Our target is a putative ATP-dependent zinc protease domain-containing protein from Alphaproteobacteria. The site we are looking at is a patch where strands, loops and helical segments meet, offering a mix of prolines, polar side chains and exposed backbone. Nothing here rests on measurement: every structure and every effect is predicted.

Here is the target: MSASAKRLIVGWQEWVSLPELGLPALKAKIDTGAKTSALDTHSLEPFDTSRRPRVRFHVRPCPEAPELEVPVSADIFDRREVVSSNGVSELRYVISTHLSIGGRQWPIEVTLANREHMAYRMLIGRQAIRTGLLVDCRASFCQPRLSYDLYDGIGRTA

And here is our starting design, a minibinder of 63 residues: MLVYTFEYKGALVEIFIKKVDDLYRLFVLIYKDDKAKYAKGKFLKTEEEALEEAKRIIEKYLN

The predicted pose of the binder on its target:
């Protein structure tokens, strides 16, 4: 851990971004009981390119507006057996992507869950909680707020 | 993947440039005044083009 004064205080829930996946705003719950982060997905399908195995899927970042649906593709980092919240073991694809919170970013591993009944599409596990993060379990949204309006796109981008 | 983070005109700016095959994809996040903006760029041929496009997006948003 760097000894810099760059410790980031997060609450038990925060707005986060997964920018390279096209997910600029997700409400995430900090889940210190889990090692690996999880992203709620649907329509998940593996596929191969000539170079490496990939996965494509969809994410609905806003529970209250399920018509907002983001297609995502990513390289498969790993396949990992996880025990879901209902106690059932399942094999999940894992991707590696950058997490951004409060202007800080680092690569994390994310398991791709089948659609779960949760208010939070994103769970942030211990692997993603770096030694430079402090979790204040009594607080929410210590870092900048994001808006689902970010999915409308901005300006000149396709 | 290249990541740049810096302050500019009172904003905190994050630039992500990912190489996909032989092309580059740009993502920009800009935080200012408790608000954020996000831009996802087209595929570009070079890293330098992606950086120039990022600069253009940043200047337009922050004027």
């Amino acid at each position: 851990m760097s000894a810099s004064a760059k410790r980031l205080i997060v609450g038990w829930q925060e707005w986060v971004s997964l920018p390279e996946l096209g997910l600029p705003a997700l409400k995430a719950k900090i889940d210190t009981g889990a090692k690996t982060s999880a992203l709620d997905t649907h329509s998940l399908e593996p596929f191969d390119t000539s170079r490496r195995p990939r996965v494509r899927f969809h994410v609905r970042p806003c529970p209250e507006a399920p018509e907002l649906e983001v297609p995502v593709s990513a390289d498969i980092f790993d396949r990992r057996e996880v025990v879901s919240s209902n106690g059932v073991s399942e094999l999940r694809y894992v991707i590696s992507t950058h997490l951004s919170i409060g202007g800080r970013q680092w690569p994390i591993e994310v398991t791709l869950a089948n659609r779960e009944h949760m208010a939070y599409r994103m769970l942030i596990g211990r692997q993603a909680i770096r030694t430079g993060l402090l979790v204040d379990c009594r607080a929410s949204f210590c870092q900048p707020r994001l808006s689902y309006d970010l999915y409308d796109g901005i300006g000149r981008t396709a | 993947m290249l990541v740049y983070t810096f302050e500019y005109k009172g904003a905190l700016v994050e630039i992500f440039i990912k190489k996909v095959d032989d092309l580059y994809r740009l993502f920009v996040l800009i935080y200012k005044d408790d608000k954020a903006k996000y831009a996802k760029g087209k595929f570009l041929k070079t890293e330098e083009e992606a950086l120039e496009e990022a600069k253009r997006i940043i200047e337009k948003y922050l004027n």

The binder meets the target mainly with its strands. Its F16, F27 and Y38 gather around the target's P19, while its T5 and E14 form hydrogen bonds to the target's Q105 and S100, respectively. Each mutant is made from the best design so far and compared with it, and I'll call that design the baseline.

We begin with F16R, in the binder's second strand, and its predicted consequence for complex formation is a large loss. The phenylalanine rests against the target's P19 and Q105, whereas the arginine mutant cannot be placed on the target with any confidence. An aromatic ring is a good partner for proline, and a flexible, charged side chain is probably a poor substitute. We keep F16.

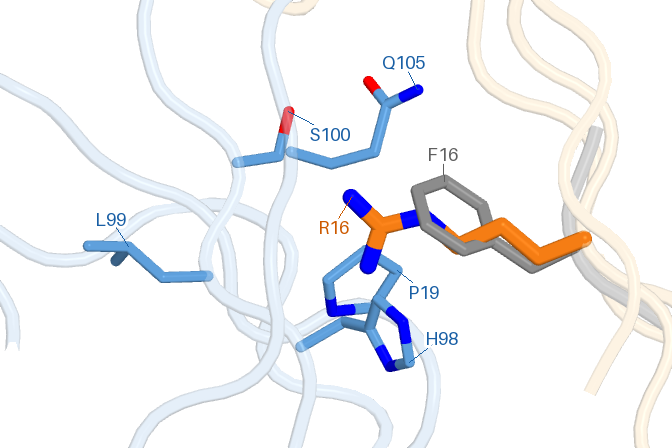
F16R laid onto the earlier design's pose, with the old side chain in gray, the new one in orange, and target residues including P19, H98 and Q105 in blue. These views use one predicted model apiece and draw its polar contacts as dashes; a bond that most other predictions lack is treated as absent in the text.

Now take A39P in the fourth strand, together with L51I, E53Y and I57V in the helix. This mutant versus the baseline: it is predicted to bind far more weakly. A39 only grazes the target's I154, and the helix positions have no lasting contact, yet no reliable complex emerges. Proline lacks the backbone NH that strands use for pairing, so damage to the fold is plausible, but we cannot single out one substitution.

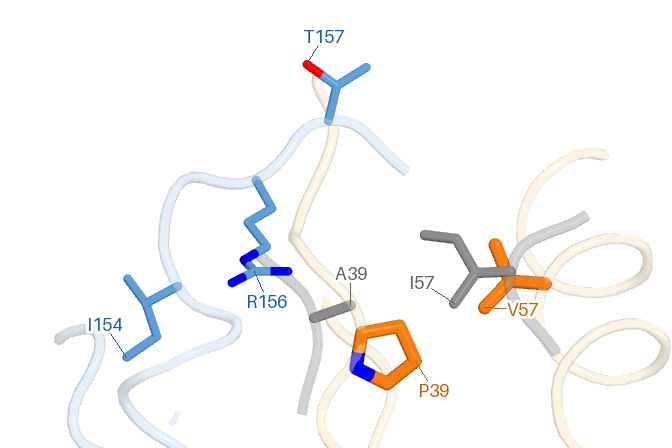
A39P and I57V, with the target's I154, R156 and T157.

Next is G41P, in a binder loop. Predicted affinity for the target worsens sharply. The glycine has no steady partner on the target, so lost contacts don't explain why the mutant has no convincing binding mode. Perhaps the loop needs a backbone shape that glycine allows and proline's ring forbids.

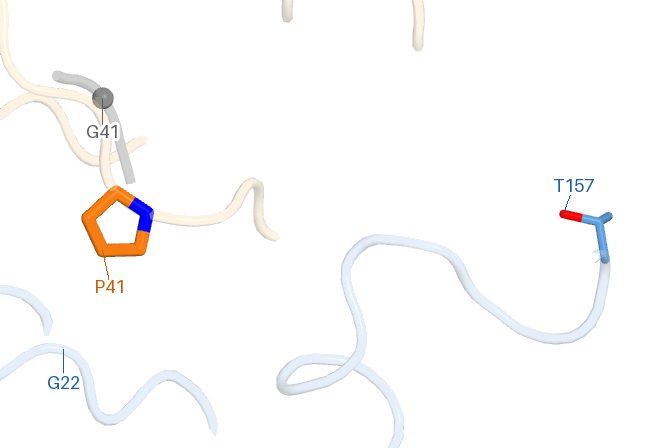
G41P, with the target's G22 and T157.

Then come E14D and K18R in the second strand, L29M in the third, and G41Y in the loop. Relative to the baseline, they greatly weaken the modelled association. Beforehand, E14 bonds to the target's S100 and lies against its G103, K18 forms a salt bridge with its E20, and L29 brushes its S17 and S100. Afterwards the placement is too uncertain to read. A shorter acid at 14 or a bulky ring at 41 could be responsible, as could the other changes. The starting design remains our baseline.

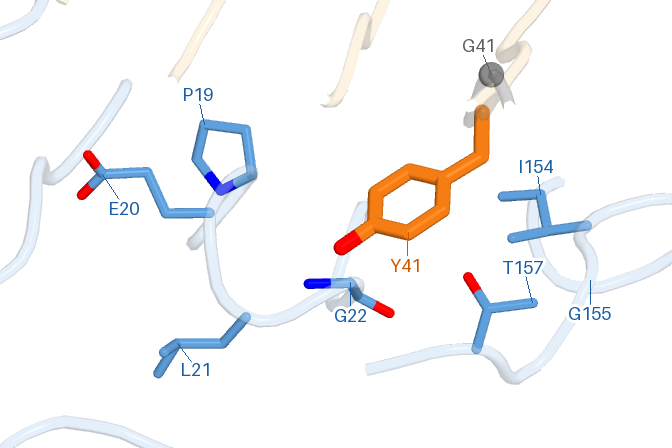
G41Y, with target residues including P19, E20, G22 and I154.

Consider E14Q by itself. Its predicted consequence for complex formation is a large gain. Glutamine keeps the hydrogen bond to the target's S100, adds one to the backbone of G103, and settles against Q105. Elsewhere, the binder's Y31 picks up a hydrogen bond to S100 and contact with G103, while its K18 loses the salt bridge to the target's E20. Glutamine has the reach of glutamate, but it is neutral and can donate hydrogen bonds as well as accept them, which likely suits this polar patch. We carry E14Q forward.

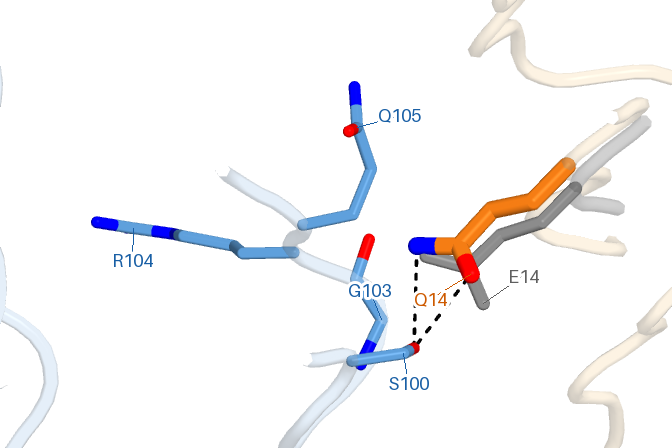
E14Q, with the target's S100, G103, R104 and Q105.

So, V20Q, further along the second strand, versus our new baseline: they are expected to bind about equally. Valine scarcely reaches the target's R54, and the longer glutamine lies against it, but the binder's D21 loses a salt bridge to the target's R52. These changes may offset each other, or both may matter little. We stay with valine.

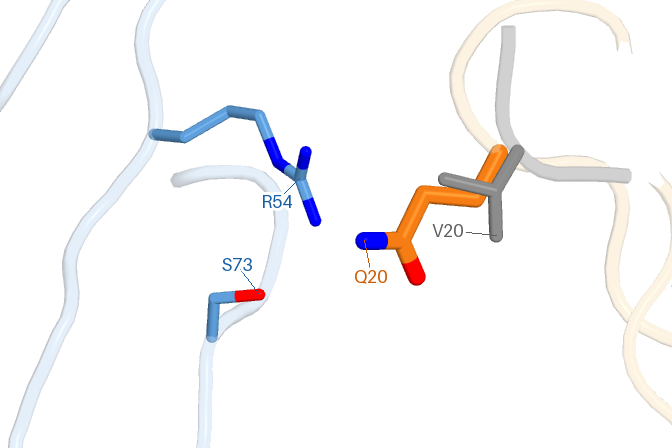
V20Q, with the target's R54 and S73.

Moving to the first strand, we have V3N. Predicted affinity falls steeply. Valine sits against the target's H98 and Q105, and asparagine keeps those contacts and even adds a hydrogen bond to H98, so the contacts alone don't explain the loss. One possibility is that the new bond fails to repay the cost of pulling an amide out of water. Asparagine is also much less at home in a strand than valine. We keep V3.

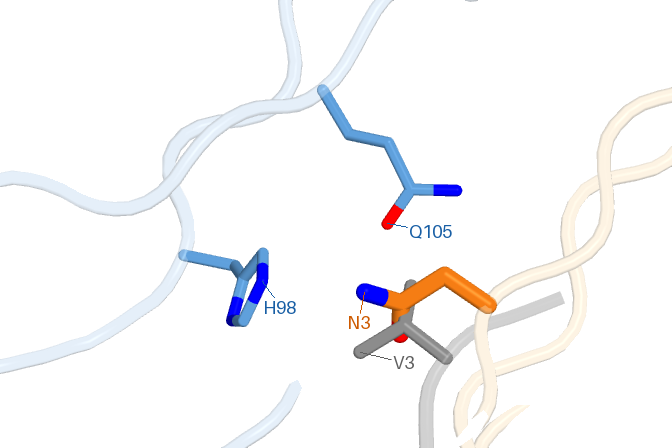
V3N, with the target's H98 and Q105.

Y31F removes a hydroxyl from the third strand. Relative to the baseline, it strengthens the predicted association. The tyrosine bonds to the target's S100 and leans on G103, whereas phenylalanine only skims S100, G103 and L146. The salt bridge from the binder's D21 to the target's R52 also goes. No new interaction accounts for the gain, though the hydroxyl may cost more to bury than its bond returns. Y31F joins the baseline.

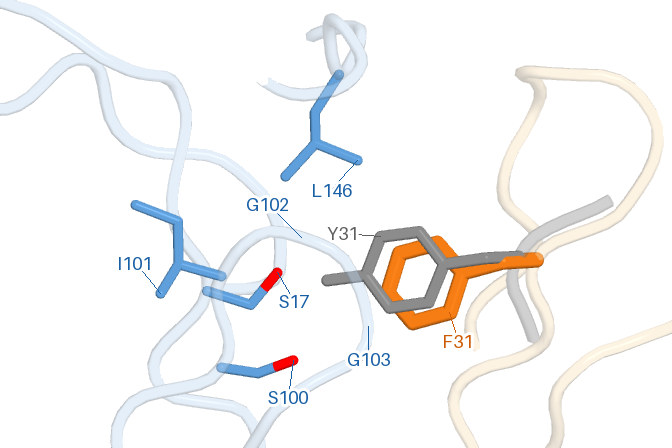
Y31F, with target residues including S100, G103 and L146.

What about D21P, in the loop after the second strand? The computed effect on complex formation is a large loss. In this baseline the aspartate makes only glancing contact with the target's R51, and proline does much the same with R52. Farther away, the binder's A36 comes off the target's L150. Proline may distort the loop, and removing a negative charge beside these arginines may hurt as well. D21 stays.

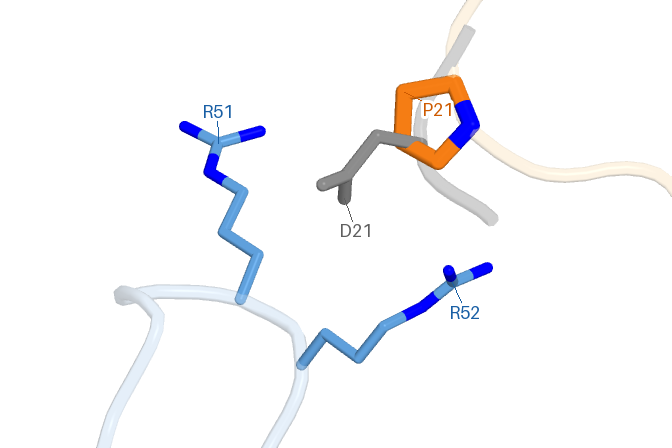
D21P, with the target's R51 and R52.

Back on the first strand, T5Q versus the baseline: the mutant is predicted to bind more tightly. Threonine forms a hydrogen bond to the target's Q105, and glutamine bonds instead to the backbone of G103. Meanwhile the binder's Q14 gives up its own bond to that backbone, and its V3 loses contact with Q105. The longer side chain may simply reach G103 with better geometry. We carry T5Q forward.

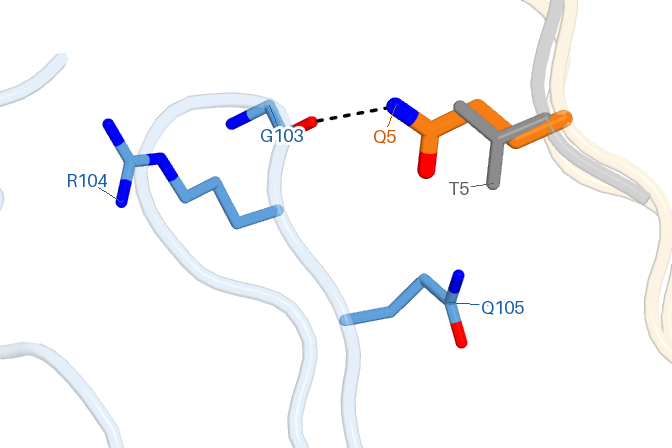
T5Q, with the target's G103, R104 and Q105.

Now we have F16E, K18T, F31L and Y38E, spread across the binder's strands. Predicted affinity is far worse, and no trustworthy arrangement of the complex appears. In the baseline, F16 contacts the target's P19, H98 and Q105. Y38 bonds to the backbone of P19 and nestles against the target's P19, G22, P24 and L150, while K18 and F31 hardly touch the target. Replacing well-packed rings with acids is the likely problem, although the effects cannot be separated. None of these is kept.

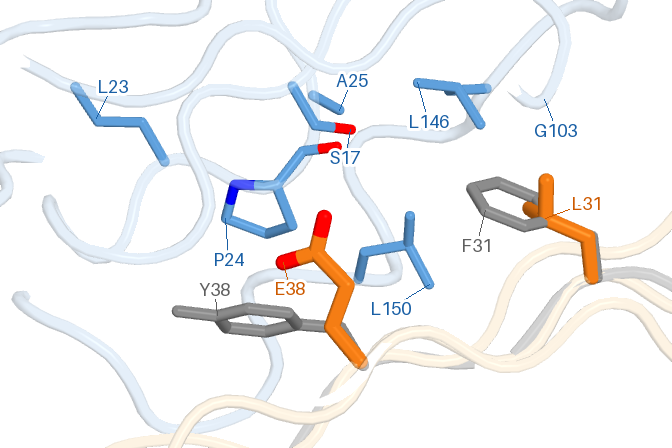
Y38E and F31L laid onto the earlier design's pose, with target residues including P24, G103, L146 and L150.

Q14E restores the original glutamate. Relative to the baseline, it greatly weakens the predicted association. The hydrogen bond to the target's S100 survives, but position 14 no longer rests against Q105. The binder's L29 also loses contact with the target's P19, while its Q5 gains a bond to Q105. Notice that Q14 has no bond to the target's G103 in this baseline, which suggests that its advantage owes more to being neutral and fitting against Q105. We keep the glutamine.

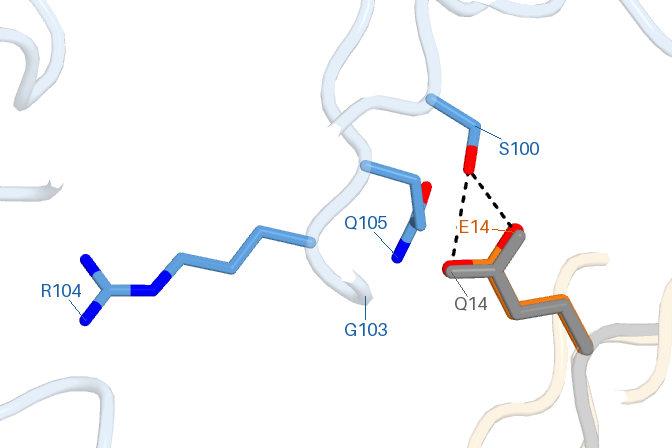
Q14E, with the target's S100, G103, R104 and Q105.

Take Y38I alone, in the fourth strand. Its predicted consequence for complex formation is a large loss. Tyrosine provides a hydrogen bond to the target's P19 backbone and a broad surface against P19, G22, P24 and L150; with isoleucine, the binder has no dependable position on the target. Being hydrophobic is apparently not enough here, though we can't say whether the ring or the hydroxyl matters more. Y38 stays.

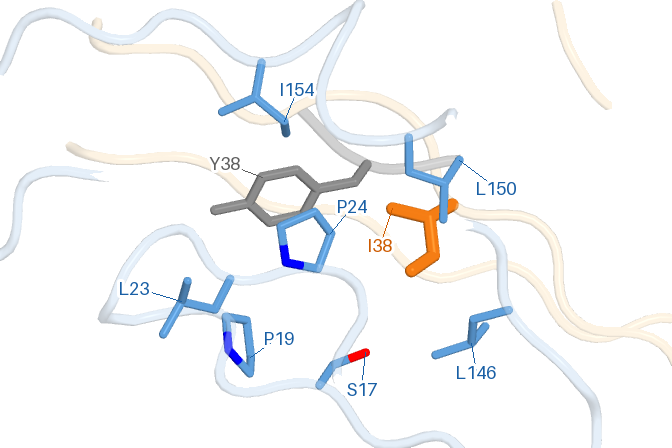
Y38I, with target residues including P19, P24, L150 and I154.

So, E47Q, in the binder's helix, versus the baseline: predicted binding is about the same. Neither side chain has a steady contact with the target, which probably explains why the charge matters so little. The binder's V3 regains contact with the target's Q105, to no evident benefit, and the baseline stands.

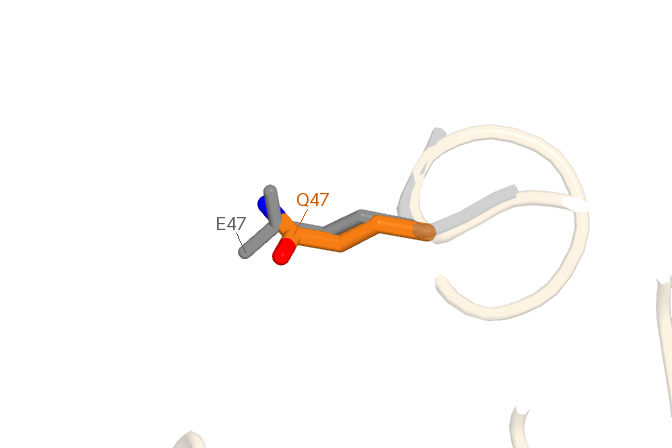
E47Q, with no target residue close enough to be drawn.

Next is V13I, in the second strand. Predicted affinity is essentially maintained. Neighbors in a strand point in opposite directions, so with Q14 facing the target, it makes sense that neither valine nor isoleucine engages it. The binder's Y38 loses contact with the target's L150 at no apparent cost. We stay with V13.

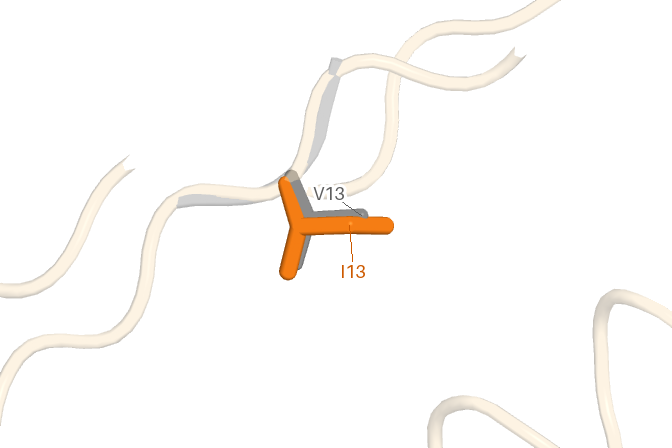
V13I, with no target residue near enough to appear.

Now combine M1S at the N-terminus, V20I in the second strand, D34G in a loop and A39V in the fourth strand. Relative to the baseline, they strengthen the predicted association. Methionine lies against the target's E20, and serine forms a hydrogen bond to it, a natural pairing of hydroxyl and acid. Binder position 20 still only brushes the target's R54, and positions 34 and 39 make no steady contact before or after. The binder's F16 gains contact with E20, while its Y38 loses contact with the target's L150. The serine's bond may help, as may valine's preference for strands, but the credit belongs to the group, and we keep all four.

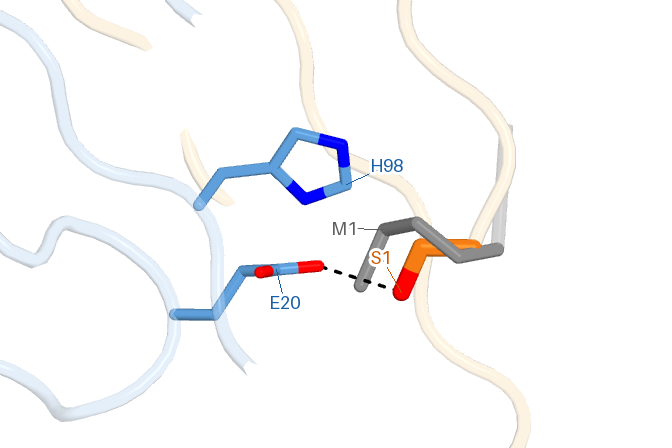
M1S, with the target's E20 and H98.

That gives us the best design of the series, carrying M1S, T5Q, E14Q, V20I, Y31F, D34G and A39V. It is predicted to bind far better than the starting design, and its interface is modelled with confidence.

Here is its sequence: SLVYQFEYKGALVQIFIKKIDDLYRLFVLIFKDGKAKYVKGKFLKTEEEALEEAKRIIEKYLN

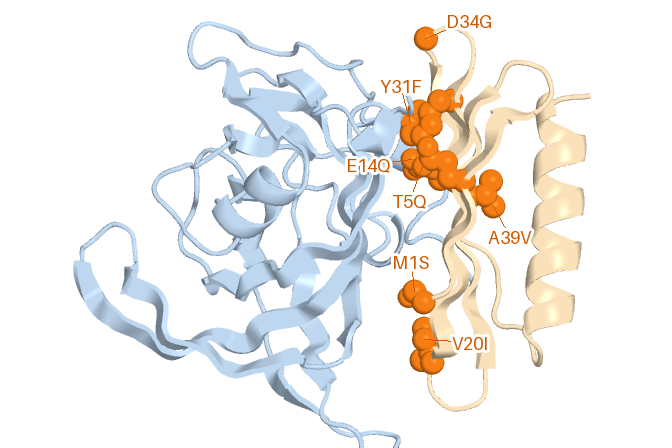
The whole final complex, with the target in pale blue, the binder in pale orange, and side chains that differ from the start as orange spheres.

So what does this target want from a binder? The predictions favor a nonpolar cluster around the target's P19, supplied by F16, F27, L29 and Y38. The evidence is strongest for the ring at 16 and for the tyrosine at 38, which also bonds to the target's backbone. Beside that cluster, they favor neutral glutamines at binder positions 5 and 14, reaching the target's G103 backbone and S100, along with valine at 3 against H98 and Q105, and phenylalanine over tyrosine at 31. At the edges, the final model pairs the binder's D21 with the target's R52 and R54, and its S1 with the target's E20, although that serine is never tested alone.

The predictions argue against glutamate at 14, arginine at 16, isoleucine at 38, and proline in the loops at 21 and 41. They also warn against choosing a side chain just because it adds a hydrogen bond: at positions 3 and 31, the favored residue is the nonpolar one that goes without it.